Designing a minibinder for ribosomal protein uL23

An exposed isoleucine sits on a strand of the target, in a site bordered by lysines and a threonine-bearing loop. The target is large ribosomal subunit protein uL23 from an unclassified Candidatus Micrarchaeota, and the binder is a helical protein of 92 residues.

Target sequence: MIFMRYIINPLTTEKAVSAIERENMLTFIVRGDATKEQVKREVEAEYKEKVDKVTVLITTHNRKKAMVKFQRENAAPDLAARLKVI

Starting binder sequence: GLDAILSQYDPEAVAEAKKILERYQNGEISLDEHEDELEYLMMKSDDAEKIYDIVQVYVSGPGNEDYIANAKSFLVNDYGVDEAALDEFIAQ

The two are predicted to dock like this:
Amino acid sequence: MIFMRYIINPLTTEKAVSAIERENMLTFIVRGDATKEQVKREVEAEYKEKVDKVTVLITTHNRKKAMVKFQRENAAPDLAARLKVI
Amino acid sequence: GLDAILSQYDPEAVAEAKKILERYQNGEISLDEHEDELEYLMMKSDDAEKIYDIVQVYVSGPGNEDYIANAKSFLVNDYGVDEAALDEFIAQ
């Protein structure tokens, strides 16, 4: 993989893992300057799956978190297995 | 106040967030549980990002000033939330 500008790492917390199956969603820590569109483009380029929605929040530990829902049903579980998130 | 800011968002999502906040304020759930439930709400609603950050700023205490400043800046600059309205309850 070449350098990813905005995505730092996937989260493997219990809540993030639960969202994989329940919401077809992967969760990432991203750079503070990352926008939804930049995250979407990087995820689509790296993982070759179309993104439906990116949700961004700032945690109480001052980290930017991006929750990425995919268009293809079961894309997130498939990717999670490949990424060893689960 | 908090009600005034939230009145501009999806009423269904606001009602859910207020229920979660009430449970925290009544001591029924911990602050960590409150944060977890709000994050789950964000998976369901287009307004939830703004609601999440607003409510998390509202419940944050004095020991988390760096977070409050960053989250406020994000809400004001990226989401267009009224700064004076945020400052009203942050100062409390």

All structures and effects on binding here come from a computer model of the interface, and none is measured. Each round is compared with the parent sequence, meaning the best design so far. Residues belong to the binder unless marked as the target's.

1. Q: What does N64H, in a binder loop, do? A: Predicted affinity stays about level, and the parent sequence is kept. N64 hydrogen-bonds to the backbone of target T60, whereas histidine only grazes that residue, so the bond seems to matter little.

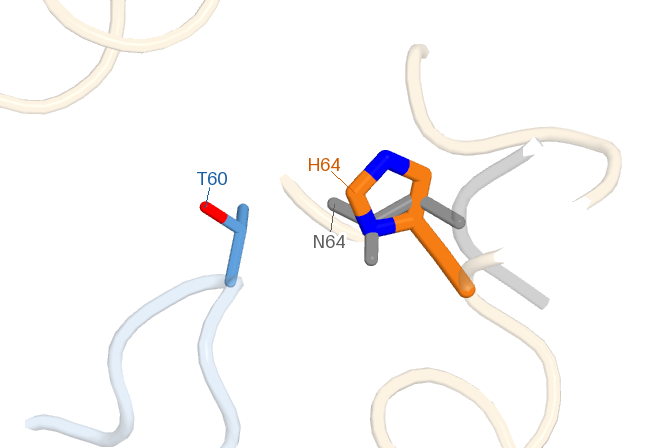
N64H beside target T60, with the old side chain gray, the new one orange and the target's residues blue. Dashes in these pictures mark polar contacts in a single prediction; the text counts only contacts that most of the models share.

2. Q: How does E35R+N70R+F74M fare? A: It comes out behind in the prediction and is dropped. In the parent sequence, E35 brushes the target, while on helix 5 N70 hydrogen-bonds to target N62 and F74 rests on target I58. The variant cannot be placed reliably, so its contacts offer no explanation.

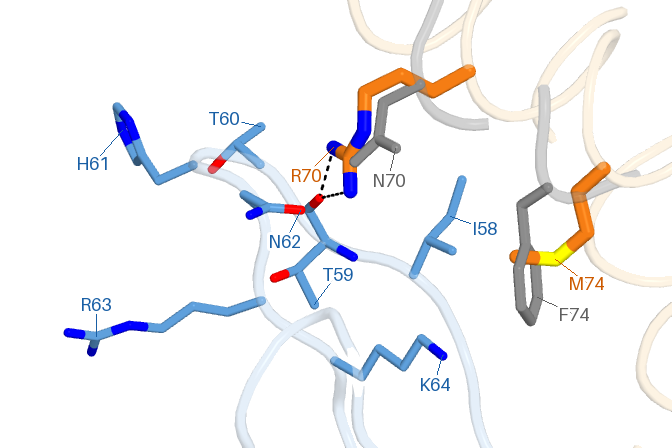
N70R and F74M, with the target stretch from I58 to K64.

3. Q: What follows from D36I+Y40L on helix 3? A: Predicted affinity falls, and neither substitution is kept. D36 forms a salt bridge with target K15, and Y40 lies against target R22. The variant's binding position is uncertain, but losing the acid beside a lysine is a plausible cost.

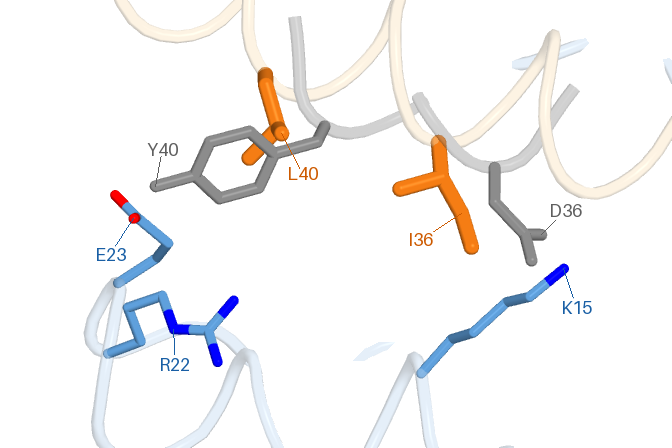
D36I and Y40L, with target K15, R22 and E23.

4. Q: What happens with M42I+S60V+F74N? A: Predicted affinity rises sharply, and this becomes the parent sequence. I42 keeps methionine's contact with target T55 but not with target L57. V60 just reaches target T60, against which L31 and E35 now settle. N74 still touches target I58 and adds a hydrogen bond to the backbone of target V56, which phenylalanine's side chain cannot make. An amide may suit this exposed backbone, though the three substitutions share the credit.

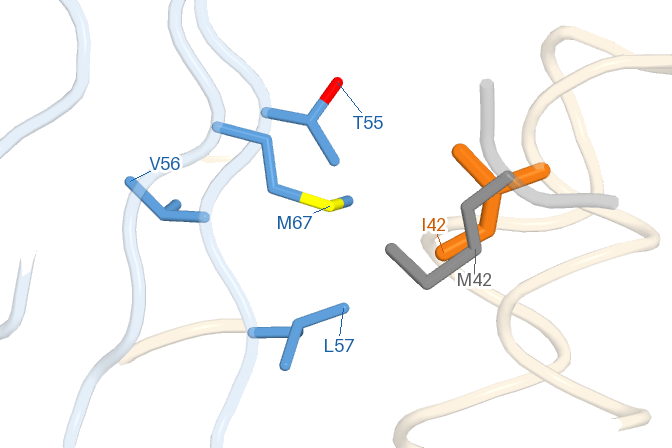
M42I, with target T55, V56, L57 and M67.

5. Q: How does helix 3 respond to E35S+E39W? A: The pair is predicted to diminish binding and is set aside. Serine loses E35's hydrogen bond to the backbone of target T60. Tryptophan spreads over target T55, L57 and M67 but gives up E39's salt bridges to target K15 and K65. The added nonpolar surface apparently cannot repay the polar losses.

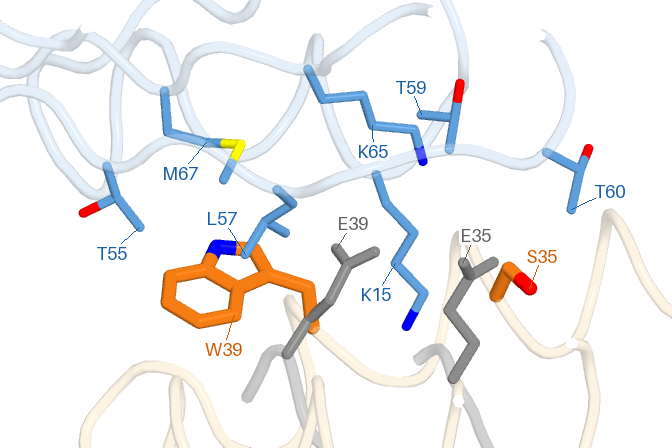
E35S and E39W, with target residues including K15, L57, T60 and K65.

6. Q: What is the effect of Y40D, also on helix 3? A: It is predicted to boost binding and is carried forward. In this parent sequence the tyrosine has no stable partner, whereas aspartate forms a salt bridge with target K15. The gain probably comes from adding negative charge beside that lysine.

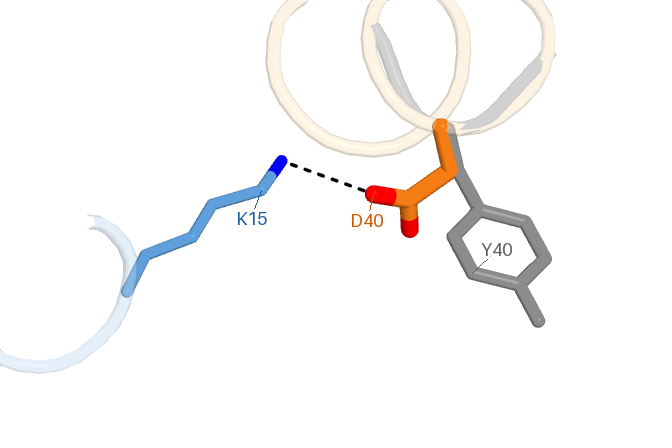
Y40D beside target K15.

7. Q: Where does D66N+Y67H, on helix 5, land? A: It comes out behind in the prediction, so the parent sequence stands. Position 66 only skims target N62 either way. Y67 lies against target I58 and bonds to its backbone, while histidine shifts toward target T59 and T60. Losing the longer ring's hold on the strand is the likely cost.

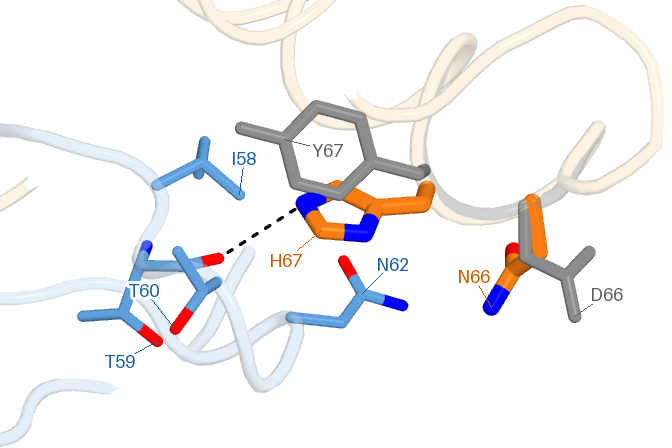
D66N and Y67H, with target I58, T59, T60 and N62.

8. Q: What does N74W do alone? A: It is predicted to be harmful, and N74 stays. Tryptophan touches target T35, V56, I58 and K64, but the bond to the backbone of target V56 disappears, as does D78's bond to the backbone of target K36. The bulky ring may disturb how helix 5 sits.

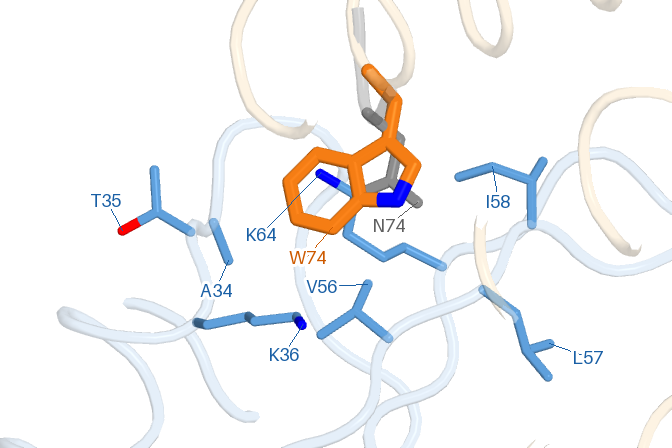
N74W, with target residues including T35, V56, I58 and K64.

9. Q: How does N70S+N74F+Y79E compare? A: Predicted affinity falls, and all three are discarded. S70 keeps the bond to target N62 but loses contact with target I58. F74 touches target V56 without bonding to its backbone, and E79 abandons tyrosine's contacts with target K36 and V56. Any of these losses along helix 5 could contribute.

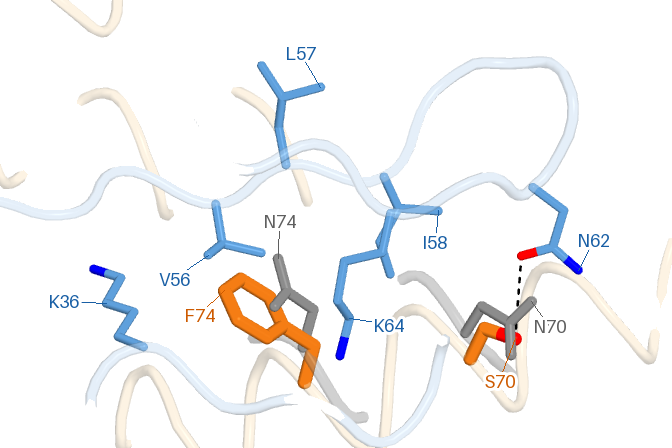
N70S and N74F, with target residues including V56, I58 and N62.

10. Q: What comes of I42A+D53N? A: The pair is predicted to be helpful and enters the parent sequence. Alanine touches target L57 in place of target T55 and M67. On helix 4, D53 bonds to the backbone of target I58, and N53 bonds to that of target V56 too, although N74 loses its own bond there. An amide both donates and accepts hydrogen bonds, which may suit the strand, but the alanine could also contribute.

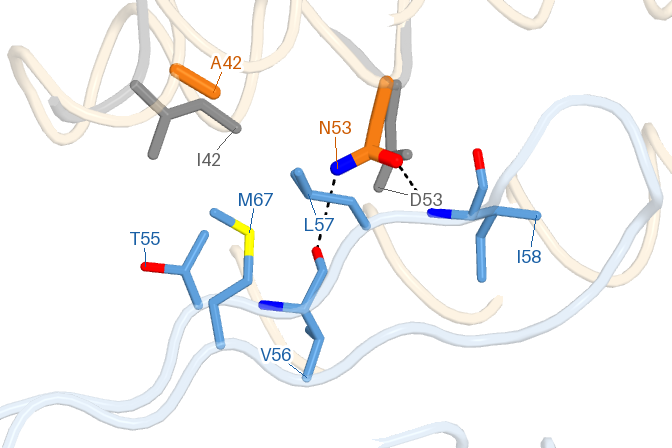
I42A and D53N, with target T55 to I58 and M67.

11. Q: What about M43V on helix 3? A: It is predicted to be harmless, and is not adopted. Valine keeps methionine's contacts with target M25 and M67 and adds target T55, suggesting that this patch accepts either nonpolar shape.

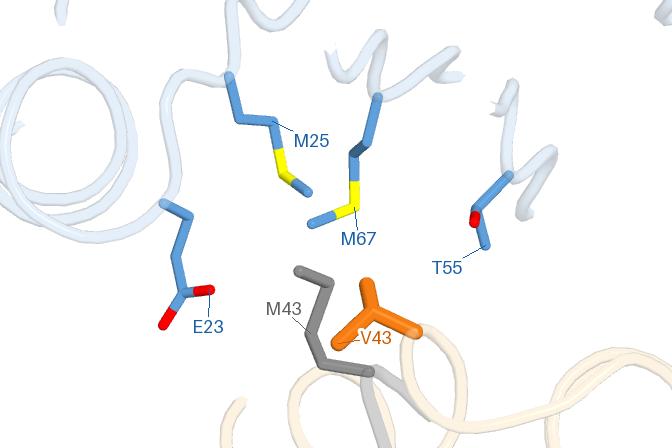
M43V, with target E23, M25, T55 and M67.

12. Q: How does N53Q+Y79L perform? A: It comes out ahead in the prediction and becomes the parent sequence. Glutamine keeps the backbone bond to target I58 and also leans against that residue. Leucine preserves tyrosine's contacts with target K36 and V56. Both positions give up bonds to the backbone of target V56, while E49 gains one. A closer fit may explain the gain, though neither substitution is tested alone.

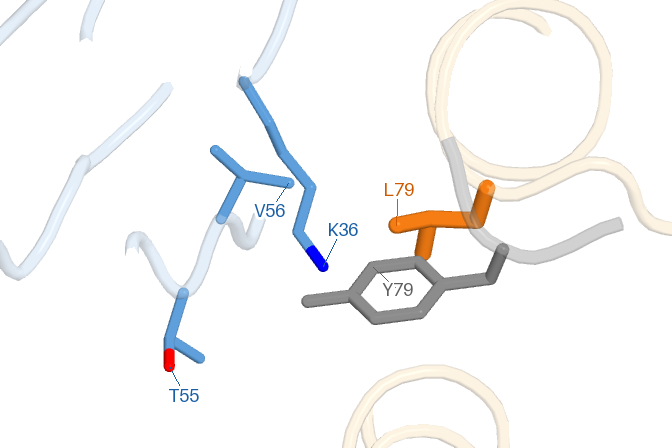
Y79L, with target K36, T55 and V56.

13. Q: What results from S45N+N74H+A84E? A: Predicted affinity hardly moves, and the parent sequence stays. Position 45 only grazes target K53, and position 84 has no lasting contact. H74 trades asparagine's bond with target K64 for one to the backbone of target V56, while L79 loses its contacts, so gains and losses may cancel.

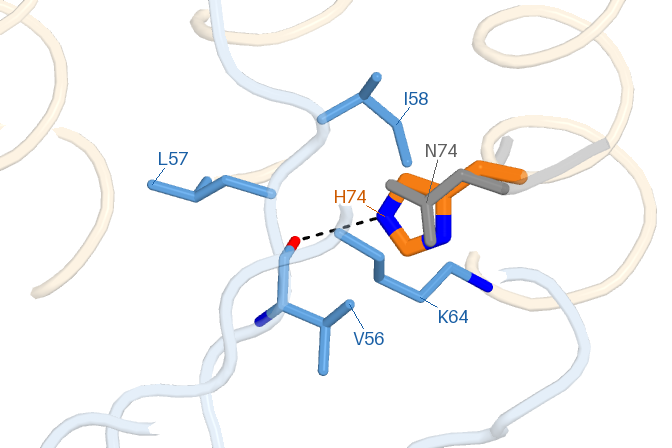
N74H, with target V56, L57, I58 and K64.

14. Q: What does D66E do on helix 5? A: Predicted binding is essentially unchanged, and D66 remains. Either acid only brushes target N62, consistent with a position at the rim of the interface.

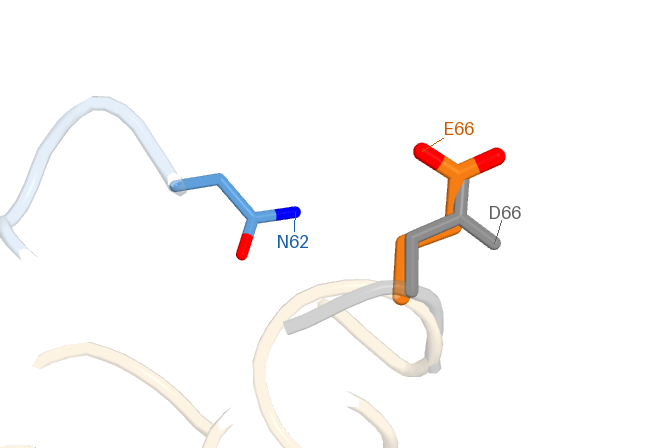
D66E beside target N62.

15. Q: How does L31S+E39M+Y52F turn out? A: It is predicted to diminish binding and is dropped. Serine largely loses leucine's contact with target T60. M39 and F52 both still touch target L57, but methionine cannot form the salt bridges to target K15 and K65, and phenylalanine lacks the hydroxyl that bonds to the backbone of target I58. Together with round 5, this suggests that E39's charge matters, without isolating it.

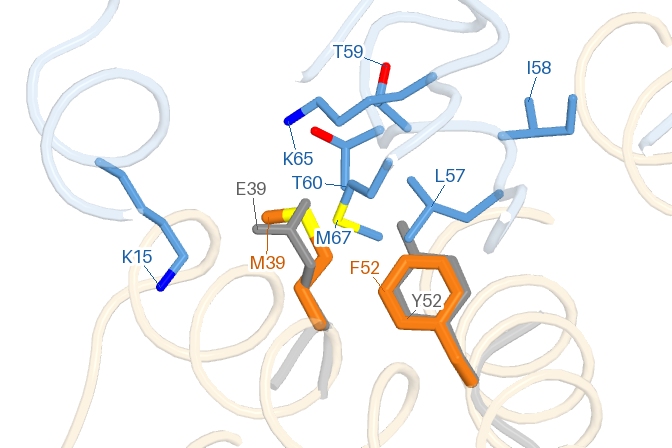
E39M and Y52F, with target residues including K15, L57, I58 and K65.

16. Q: What happens with D40Q+Q53E+Q56Y? A: Predicted affinity falls steeply, and the parent sequence is retained. Q40 loses the salt bridge to target K15 gained in round 6. E53 keeps glutamine's contacts with target I58 but may pay for burying a charge. Y56 presses on target T60, which Q56 only skims, and V60 loses its contact there. The separate costs are unknown.

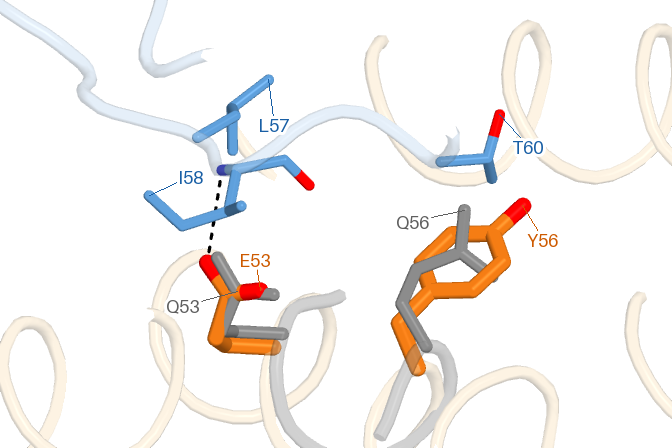
Q53E and Q56Y, with target L57, I58 and T60.

17. Q: Where does H34M+N74H+A85K land? A: It comes out about even in the prediction and is not kept. Positions 34 and 85 have no stable target partner before or after. H74 again swaps the bond with target K64 for one to the backbone of target V56, suggesting that this small polar ring is tolerated.

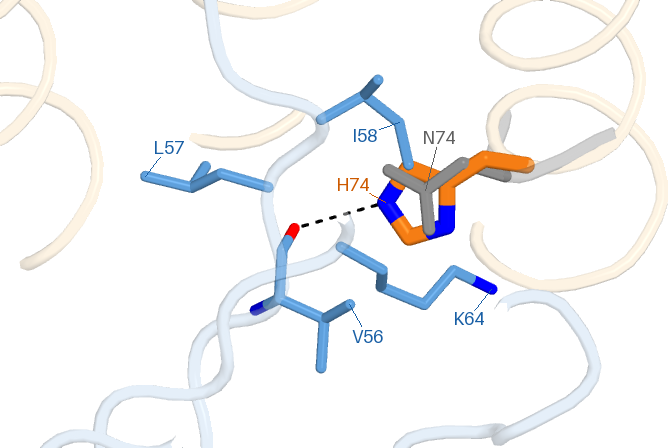
N74H beside target V56, L57, I58 and K64.

18. Q: What is the effect of M43K+S45D? A: The pair is predicted to be harmless, and the parent sequence stands. Lysine keeps the contacts with target M25 and M67, probably through its long hydrocarbon stem, and adds a salt bridge to target E23 without evident benefit. Loop position 45 still only grazes target K53.

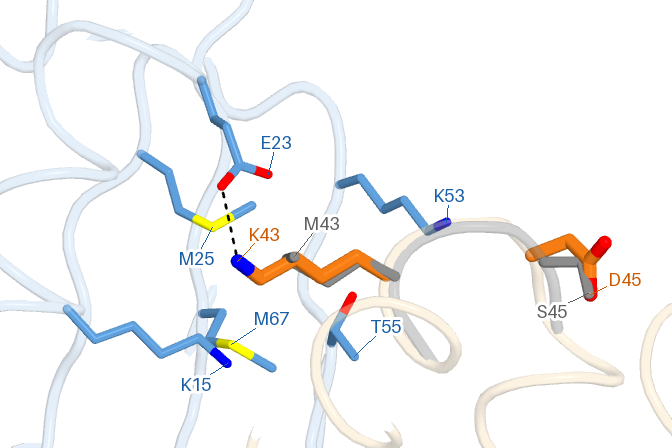
M43K and S45D, with target residues including E23, M25, K53 and M67.

The best design overall is that of round 12, with predicted binding far stronger than the starting binder's. Relative to the start, it carries Y40D+M42A+D53Q+S60V+F74N+Y79L.

Final binder sequence: GLDAILSQYDPEAVAEAKKILERYQNGEISLDEHEDELEDLAMKSDDAEKIYQIVQVYVVGPGNEDYIANAKSNLVNDLGVDEAALDEFIAQ

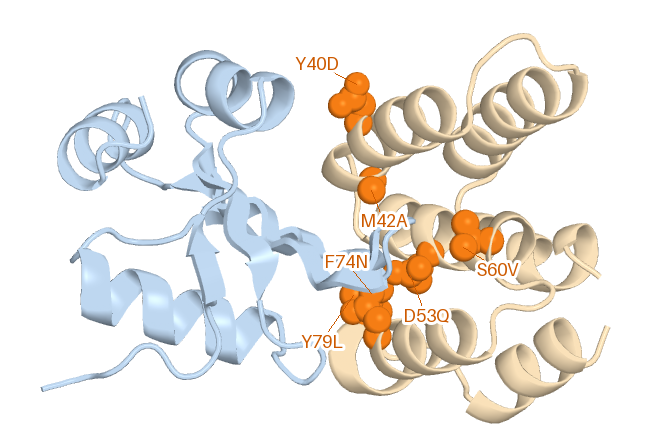
The final complex, with the target pale blue, the binder pale orange and the side chains that differ from the start as orange spheres.

The predictions favor an acidic face on helix 3, with D36, E39 and D40 around target K15, and E39 also reaching target K65. Of these, D40 has the clearest support, because it is tested alone. Nearby, methionine, valine or lysine at position 43 can cover target M25 and M67, while L31, E35 and V60 meet the target's T60 loop.

Along the target strand from T55 to I58, the predictions favor side chains that combine packing with hydrogen bonds to the backbone: E49, Y52, Y67 and a neutral amide at position 53. Helix 5 does best with asparagine or histidine at 74 and leucine at 79, alongside N70 at target N62 and D78 at target K64. They argue against removing the acids that face lysines, replacing the tyrosines at 52 and 67, or putting a large hydrophobic ring at 74, although much of that evidence comes from combined substitutions.